# Side-chain replacements in a nanobody modelled against a Herbaspirillum response regulator

The target was a Herbaspirillum response regulator with CheY-like receiver, AAA-type ATPase and DNA-binding domains; the sequence used may cover just one domain.

Target sequence: MTASDPVILIIEDDEGLRMLARRRLEKRGYKVDSAGSIVQARSMVRDGGFDLLVIDYQLDDNMSGLDFYNELREEGVHIPAVMCSGFSDEWHVNEALRCGIAHVLPKTQDYLDELPDLVRLVLEQQAGTD

Starting nanobody, numbered sequentially along the chain: EVQLLESGGGLVQPGGSLRLSCAASGRSKNPPFMAWFRQAPGKERELVSEISIGGRTFYADSVKGRFTISRDNSKNTLYLQMNSLKPEDTAVYYCNAFVEDGLEVRSYWGQGTLVTVSS

Folding the sequences together gives this model.
Amino acid sequence: MTASDPVILIIEDDEGLRMLARRRLEKRGYKVDSAGSIVQARSMVRDGGFDLLVIDYQLDDNMSGLDFYNELREEGVHIPAVMCSGFSDEWHVNEALRCGIAHVLPKTQDYLDELPDLVRLVLEQQAGTD
Amino acid sequence: EVQLLESGGGLVQPGGSLRLSCAASGRSKNPPFMAWFRQAPGKERELVSEISIGGRTFYADSVKGRFTISRDNSKNTLYLQMNSLKPEDTAVYYCNAFVEDGLEVRSYWGQGTLVTVSS
Repeated sequence: MTASDPVILIIEDDEGLRMLARRRLEKRGYKVDSAGSIVQARSMVRDGGFDLLVIDYQLDDNMSGLDFYNELREEGVHIPAVMCSGFSDEWHVNEALRCGIAHVLPKTQDYLDELPDLVRLVLEQQAGTD
Repeated sequence: EVQLLESGGGLVQPGGSLRLSCAASGRSKNPPFMAWFRQAPGKERELVSEISIGGRTFYADSVKGRFTISRDNSKNTLYLQMNSLKPEDTAVYYCNAFVEDGLEVRSYWGQGTLVTVSS
């Protein structure tokens, strides 16, 4: 029984953070693609093939990352997601979890180093619950 | 706000050396991560090297052994020593600093400095 490497989509408008997050995940053996906008992300998700989304909450003036996640859910796309957010208050975290986000990762100075372990945990949880 | 001032670009022969500098100023001292990116004509911007405040480094495979990233935290300055330069290294080089604003990390970019490697 051989499984392919999980394929991760990073959705982050900050080019520097996007590229560094990608490198952190690739170093851990994931296949990683990235999108700098919701428009790009929507097209890529429609083409399929992703096992997990890493979505920044603050993406675009017109739509948050959580709004985009909800759009995907309404369209029947059920890819597990980790949300990266500068908002640490209980309301924002609870709202994301209520909508189905697997985990919220606060964007602290350590979040890029923490991200790969969290991605692994979420992927393991999906395998265990299915 | 963070302001990034790059210097050290220019025209150099293949095999030559340049040292890029990026002075960071503004509200945040000692960003947790700083990096050099580059963008060659007709290509996407790519990560060249990064360094953490603690000194942990990363290099793209194309520059390993030739480039050395460093930072001087007392001067809030990032450096890139580029040796054994090749025509493929021709690009605009950008300084990038990752700054925590509350619980959010954002990056700031310099304006870029052109490095041309040509005979």

All structures and outcomes here were computed, and no affinity was measured.

## CDR2 and CDR3 near target residues 107–113

In trial 1, the complex with the binder bearing I53R/R56D was predicted to be tighter than with the starting design. Binder I53 had made no steady contact, whereas R53 hydrogen-bonded to target Q109. At position 56, the salt bridge to target D113 disappeared. Binder E100 also gained a hydrogen bond to the target Q109 backbone, so new contacts along this loop may have outweighed the lost ion pair. This variant became the parent, the best design so far and the basis for further replacements.

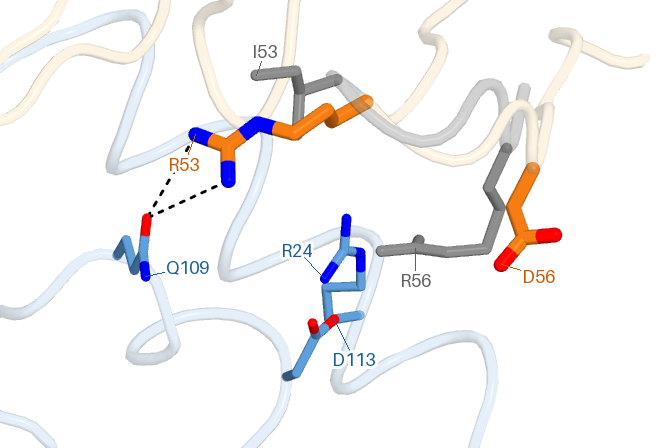
I53R/R56D near target R24, Q109 and D113, with old side chains in gray, new ones in orange and target residues in blue. Only one of the repeated predictions is pictured each time, with dashes for its possible hydrogen bonds; some don't hold up in repeat predictions, and the text doesn't count them.

With V105L in trial 2, the binder appeared to bind more tightly in the model. Binder V105 had rested against target K107 and T108. The longer leucine reached target L17 and L112 while keeping the backbone hydrogen bond to K107, which probably improved the nonpolar fit. V105L was carried forward.

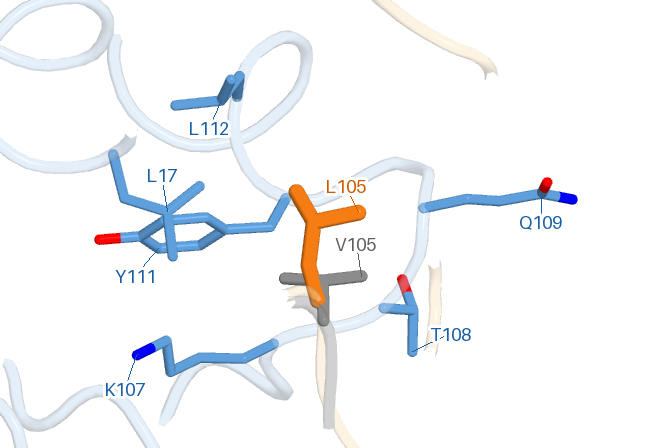
V105L with target L17, K107, T108 and L112.

## Target G16, L17, L20 and Q109

After F98Y/R106Y in trial 3, the binder was predicted to hold the target far more loosely than the parent did. Binder Y98 kept the packing of F98 on target G16, L17 and L20 and added a hydrogen bond to the G16 backbone. Position 106 went from grazing target D14 and L17 to having no steady contact. Packing by binder P32, L47 and E100 was also lost, and the pair was dropped.

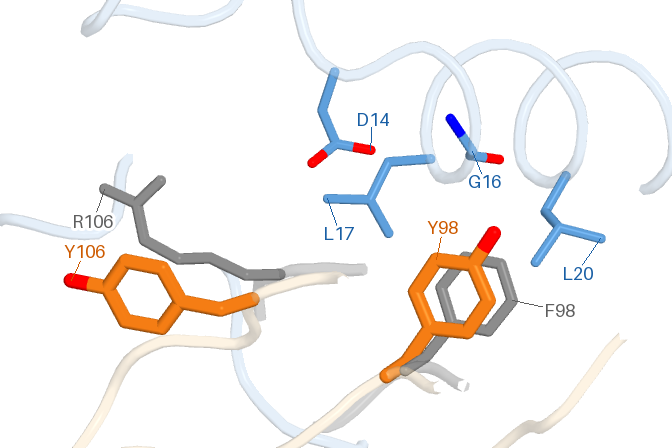
F98Y/R106Y with target D14, G16, L17 and L20.

The complex bearing P32L, in trial 4, was computed to be looser than with the parent. Leucine lay against target Q109 as proline had, but more distant contacts vanished, including the backbone hydrogen bond from binder L105 to target K107. Proline restricts the backbone and may have held CDR1 in a shape that seated the whole binder, so it was retained.

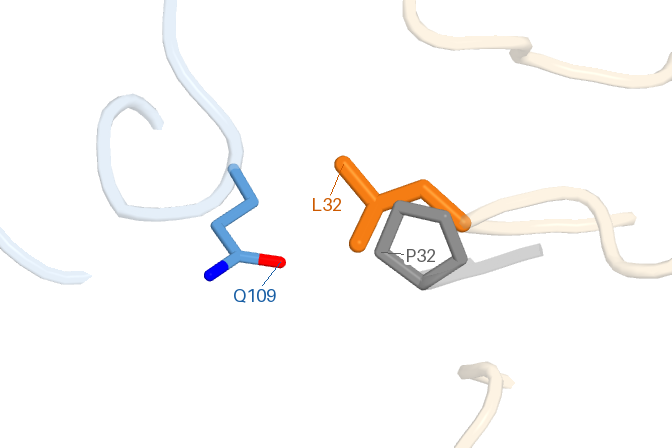
P32L beside target Q109.

With F98Y/L103Y in trial 5, predicted binding was much weaker. Binder Y98 hydrogen-bonded to the backbone of target G16 and L17, while Y103 only brushed target G86, on which L103 had packed. Binder L105 also lost target L17. Neither this trial nor trial 3 isolated F98Y, but together they suggested that a hydroxyl suited this leucine-rich patch poorly, even with bonding partners. The parent was unchanged.

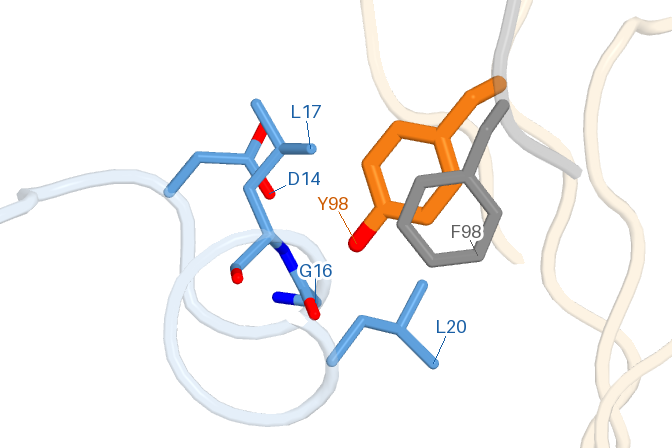
F98Y with target D14, G16, L17 and L20.

## Binder position 33 and the base of CDR3

After F33K/S107A in trial 6, the modelled hold on the target was far looser than the parent's, and the binder could not be placed reliably. Binder F33 had packed on target R24, L112 and D113, and binder S107 had hydrogen-bonded to target D14 through both side chain and backbone. Losing either the ring or the hydroxyl could have been responsible. Both replacements were discarded.

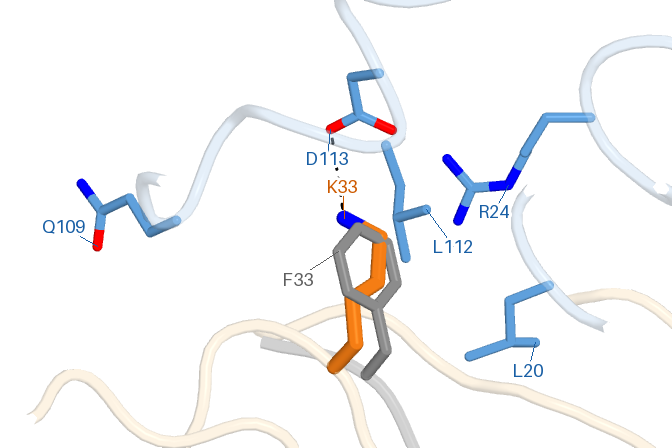
F33K with target R24, L112 and D113.

The complex bearing F33N/N96R, in trial 7, was predicted to be much looser and had no dependable binding orientation. The ring at binder position 33 was again removed, and a long, charged arginine replaced an asparagine that had only grazed target G16. Lost packing and crowding were both plausible causes, and neither replacement was kept.

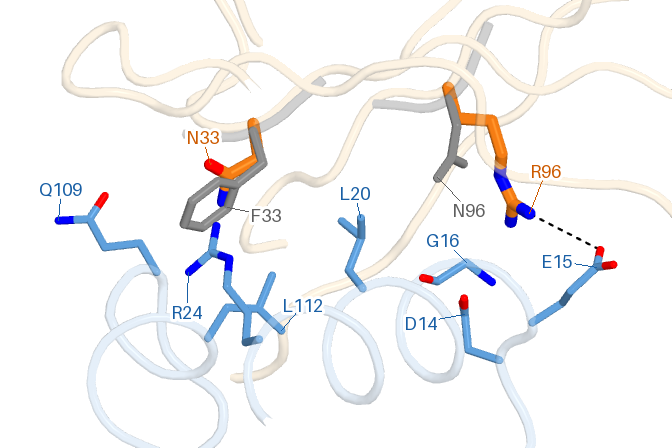
F33N/N96R near target G16, L20, R24 and L112.

## The CDR3 tip beside target G86

With E104G in trial 8, the binder was expected to bind more tightly. Binder E104 had packed on target G86 but placed its negative charge close to target D56. Glycine only skimmed G86 and target K107, so relief of repulsion probably mattered more than the lost packing. This variant became the parent.

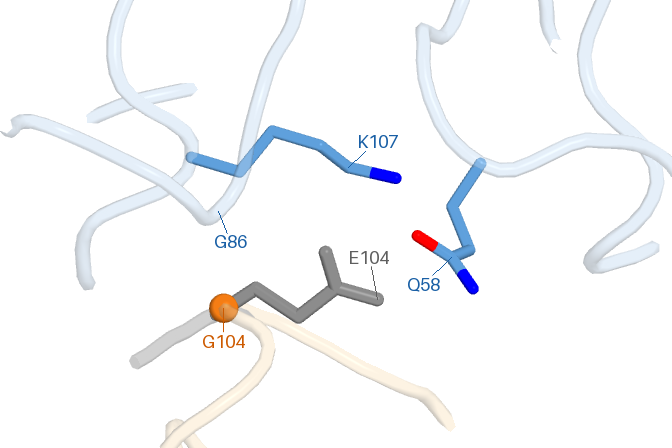
E104G near target Q58, G86 and K107.

After G102L in trial 9, the binder was predicted to hold on about as tightly as the parent. Both residues made only marginal contact with target G86, so the added side chain apparently found little to pack against. Glycine was retained.

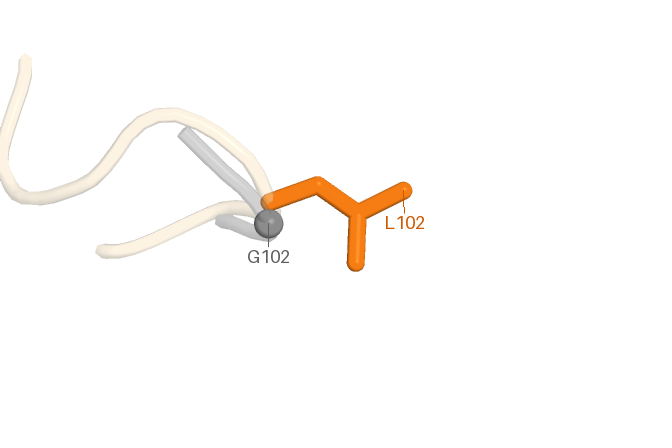
G102L, with no target residue close enough to be drawn.

## The target R23 face and the D14, F87 and Q109 loops

The complex bearing P32L/F58Y, in trial 10, was computed to be looser than with the parent. Binder positions 32 and 58 still packed on target Q109 and R23, respectively. However, binder R53 lost its hydrogen bond to Q109, and binder L105 lost target L112. P32L had been unfavorable alone, so the effect of F58Y remained unclear. The pair was dropped.

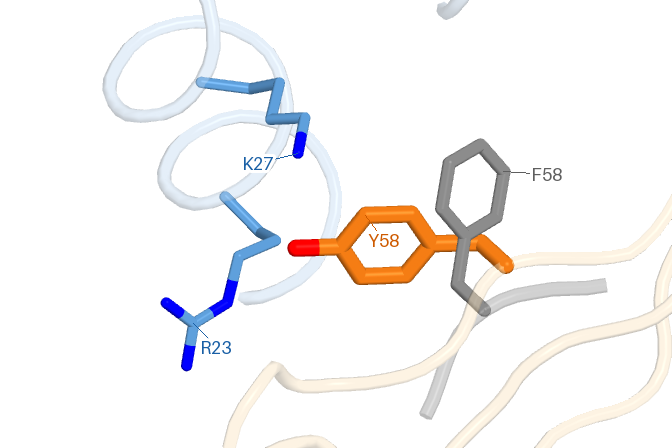
F58Y with target R23 and K27.

With G104L/S107N in trial 11, predicted binding fell sharply, and the model gave no reliable complex. Binder G104 had lightly touched target G86 and K107, and binder S107 had bonded to target D14. Either larger side chain might have disturbed the fit of CDR3. The parent stood.

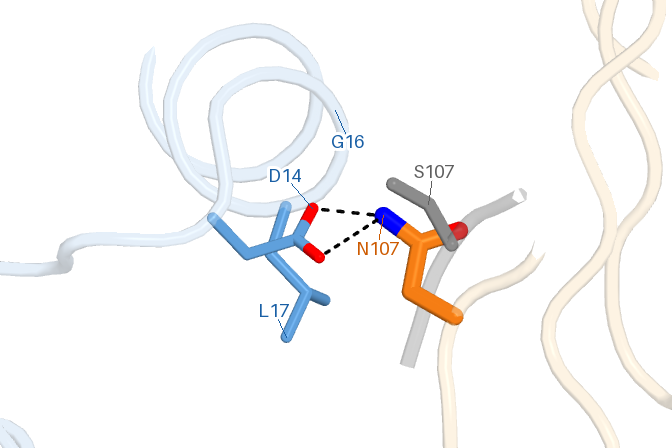
S107N with target D14, G16 and L17.

After F33Y/F58W/L103F in trial 12, the binder was predicted to hold the target more tightly than the parent did. Binder F33 had by then packed only on target D113. Y33 packed on both L112 and D113 of the target and hydrogen-bonded to the D113 side chain and the backbone of Q109 and D113. Binder W58 and F103 kept their predecessors' contacts with target R23 and F87, respectively. The new hydrogen bonds offered the likeliest explanation, although no replacement was isolated. All three were carried forward.

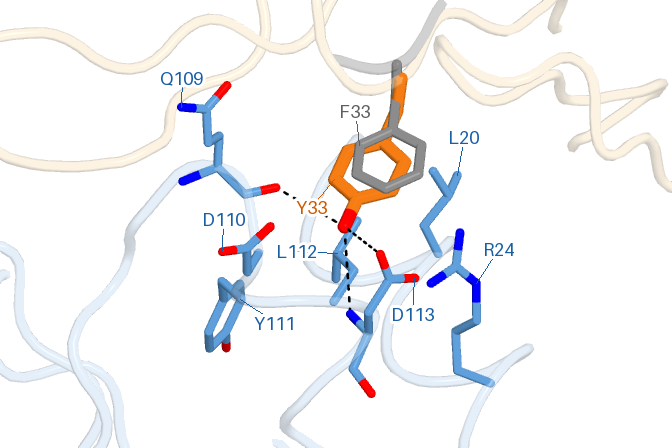
F33Y with target Q109, L112 and D113.

The complex bearing P32T/F103L/S107N, in trial 13, was predicted to be far looser, with no well-defined placement of the binder. The original residues had contacted target Q109, F87 and D14, respectively. Earlier parents had accommodated L103, which pointed toward the other two replacements without separating them. None was kept.

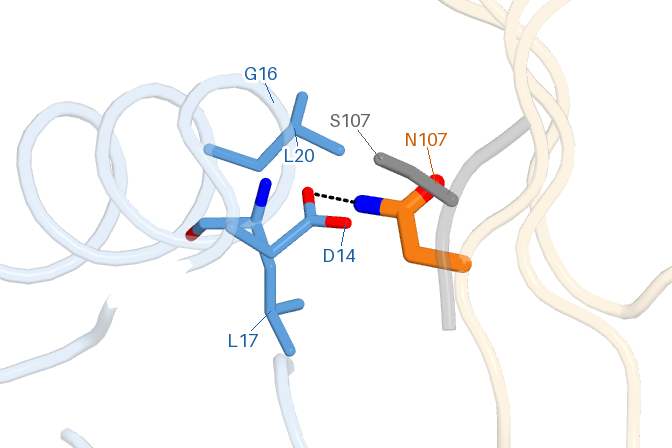
S107N with target D14, G16, L17 and L20.

With G104F/L105V in trial 14, the binder appeared to bind far less tightly in the model. Binder F104 gained packing on target G86, F87 and K107. V105 kept the backbone bond to K107 but exchanged packing on target L17, K107 and Y111 for T108 and Q109. Binder E100 lost its contacts with T108 and Q109, and binder S107 lost its backbone bond to target D14. The bulky ring, the shorter valine or both may have shifted CDR3, and the pair was discarded.

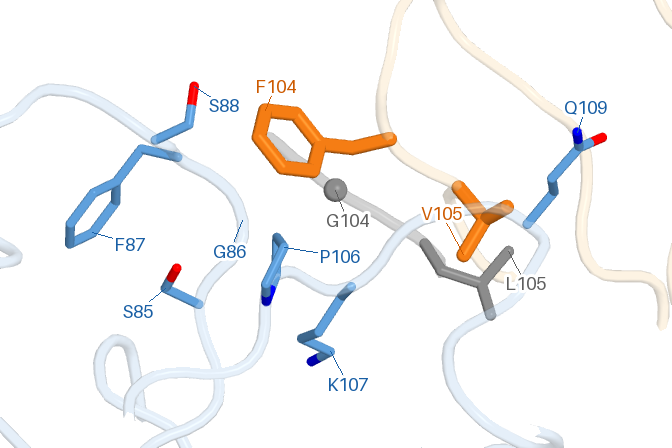
G104F/L105V with target G86, F87, K107 and Q109.

## Target helix residues 16–27 and adjoining loops

After W58D/F98L in trial 15, the binder's computed hold was tighter than the parent's. Binder W58 had packed on target R23, whereas D58 formed salt bridges with both R23 and K27 of the target. Binder L98 kept target L17 and L20 and exchanged G16 for L112. Better charge pairing, nonpolar fit or both may have offset two costs: binder E50 lost its salt bridge to R23, and binder K64 came near that like charge. This variant became the parent.

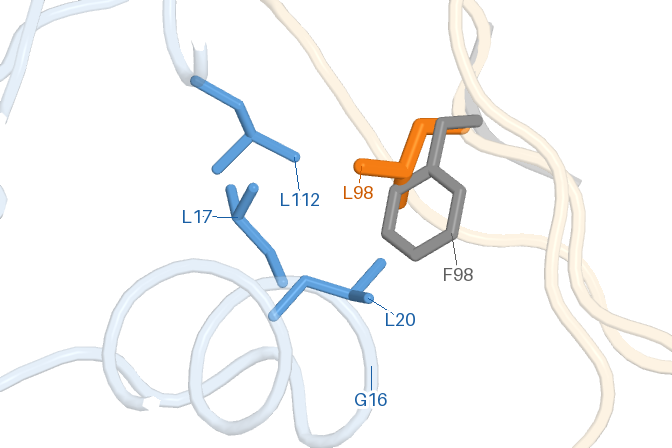
F98L with target G16, L17, L20 and L112.

The complex bearing P32G/S107N, in trial 16, was predicted to be much looser than with the parent. Binder G32 no longer packed on target Q109, and neighboring Y33 lost its hydrogen bonds to the backbone of target Q109 and L112, consistent with a more flexible CDR1. Binder N107 packed on target D14 and G16 but kept only the side-chain bond to D14. Both replacements were dropped.

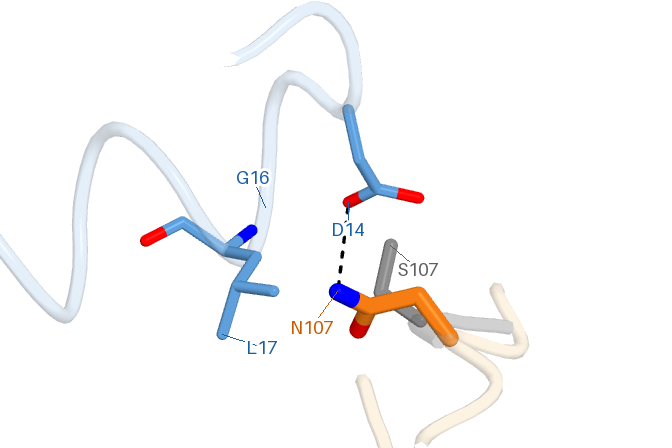
S107N with target D14, G16 and L17.

With Y33F/N96F in trial 17, the binder was expected to bind less tightly. Binder F33 still packed on target Q109, L112 and D113 but lost all the tyrosine's hydrogen bonds. Binder F96 packed on target G16 and L20, which N96 had only grazed, while binder L98 lost target L112 and binder S107 lost its backbone bond to target D14. The result fitted a role for the Y33 hydroxyl, although crowding by F96 could also have contributed. The parent was retained.

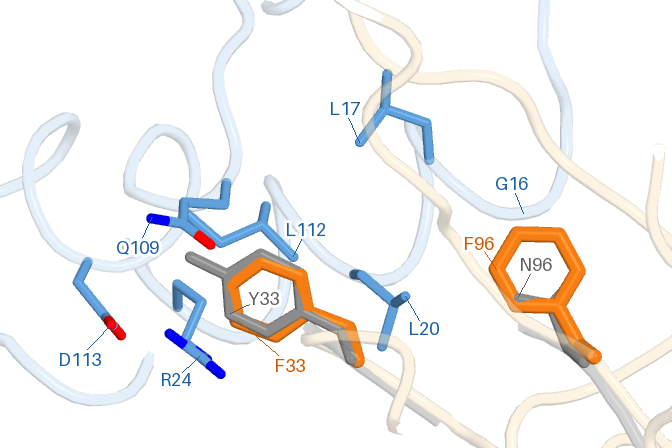
Y33F/N96F with target G16, L20, Q109, L112 and D113.

## The interface as a whole

The best design came from trial 15 and carried F33Y/I53R/R56D/F58D/F98L/L103F/E104G/V105L relative to the start. It was predicted to bind far more tightly than the starting nanobody, through a confidently modelled interface.

Final sequence: EVQLLESGGGLVQPGGSLRLSCAASGRSKNPPYMAWFRQAPGKERELVSEISRGGDTDYADSVKGRFTISRDNSKNTLYLQMNSLKPEDTAVYYCNALVEDGFGLRSYWGQGTLVTVSS

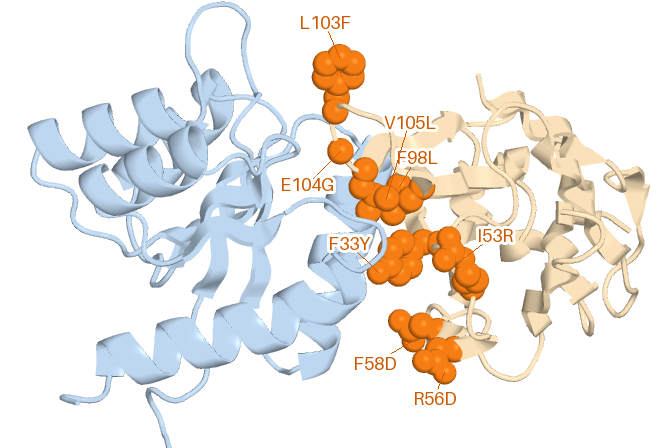
The final complex, with the target in pale blue, the binder in pale orange and side chains that differ from the start as orange spheres.

The predictions favored nonpolar side chains over target L17, L20 and L112, supplied by binder L98 and L105, with framework F37 and L47 also covering L20. Around this patch, they favored complementary charges: binder E50 and D58 against target R23, R24 and K27, and binder R45 against target E15. Target residues 107–113 were best met by hydrogen-bonding groups, including the binder's Y33 hydroxyl, R53, E100 and L105 backbone. Binder P32 against target Q109 and the small, polar binder S107 against target D14 were kept in every favorable design.

The predictions argued against an acidic side chain at binder position 104, near target D56, and against leucine in place of P32. On the less direct evidence of combined replacements, they also disfavored tyrosine at binder position 98, loss of the ring at 33, bulky residues at 96 or 104, and alanine or asparagine at 107.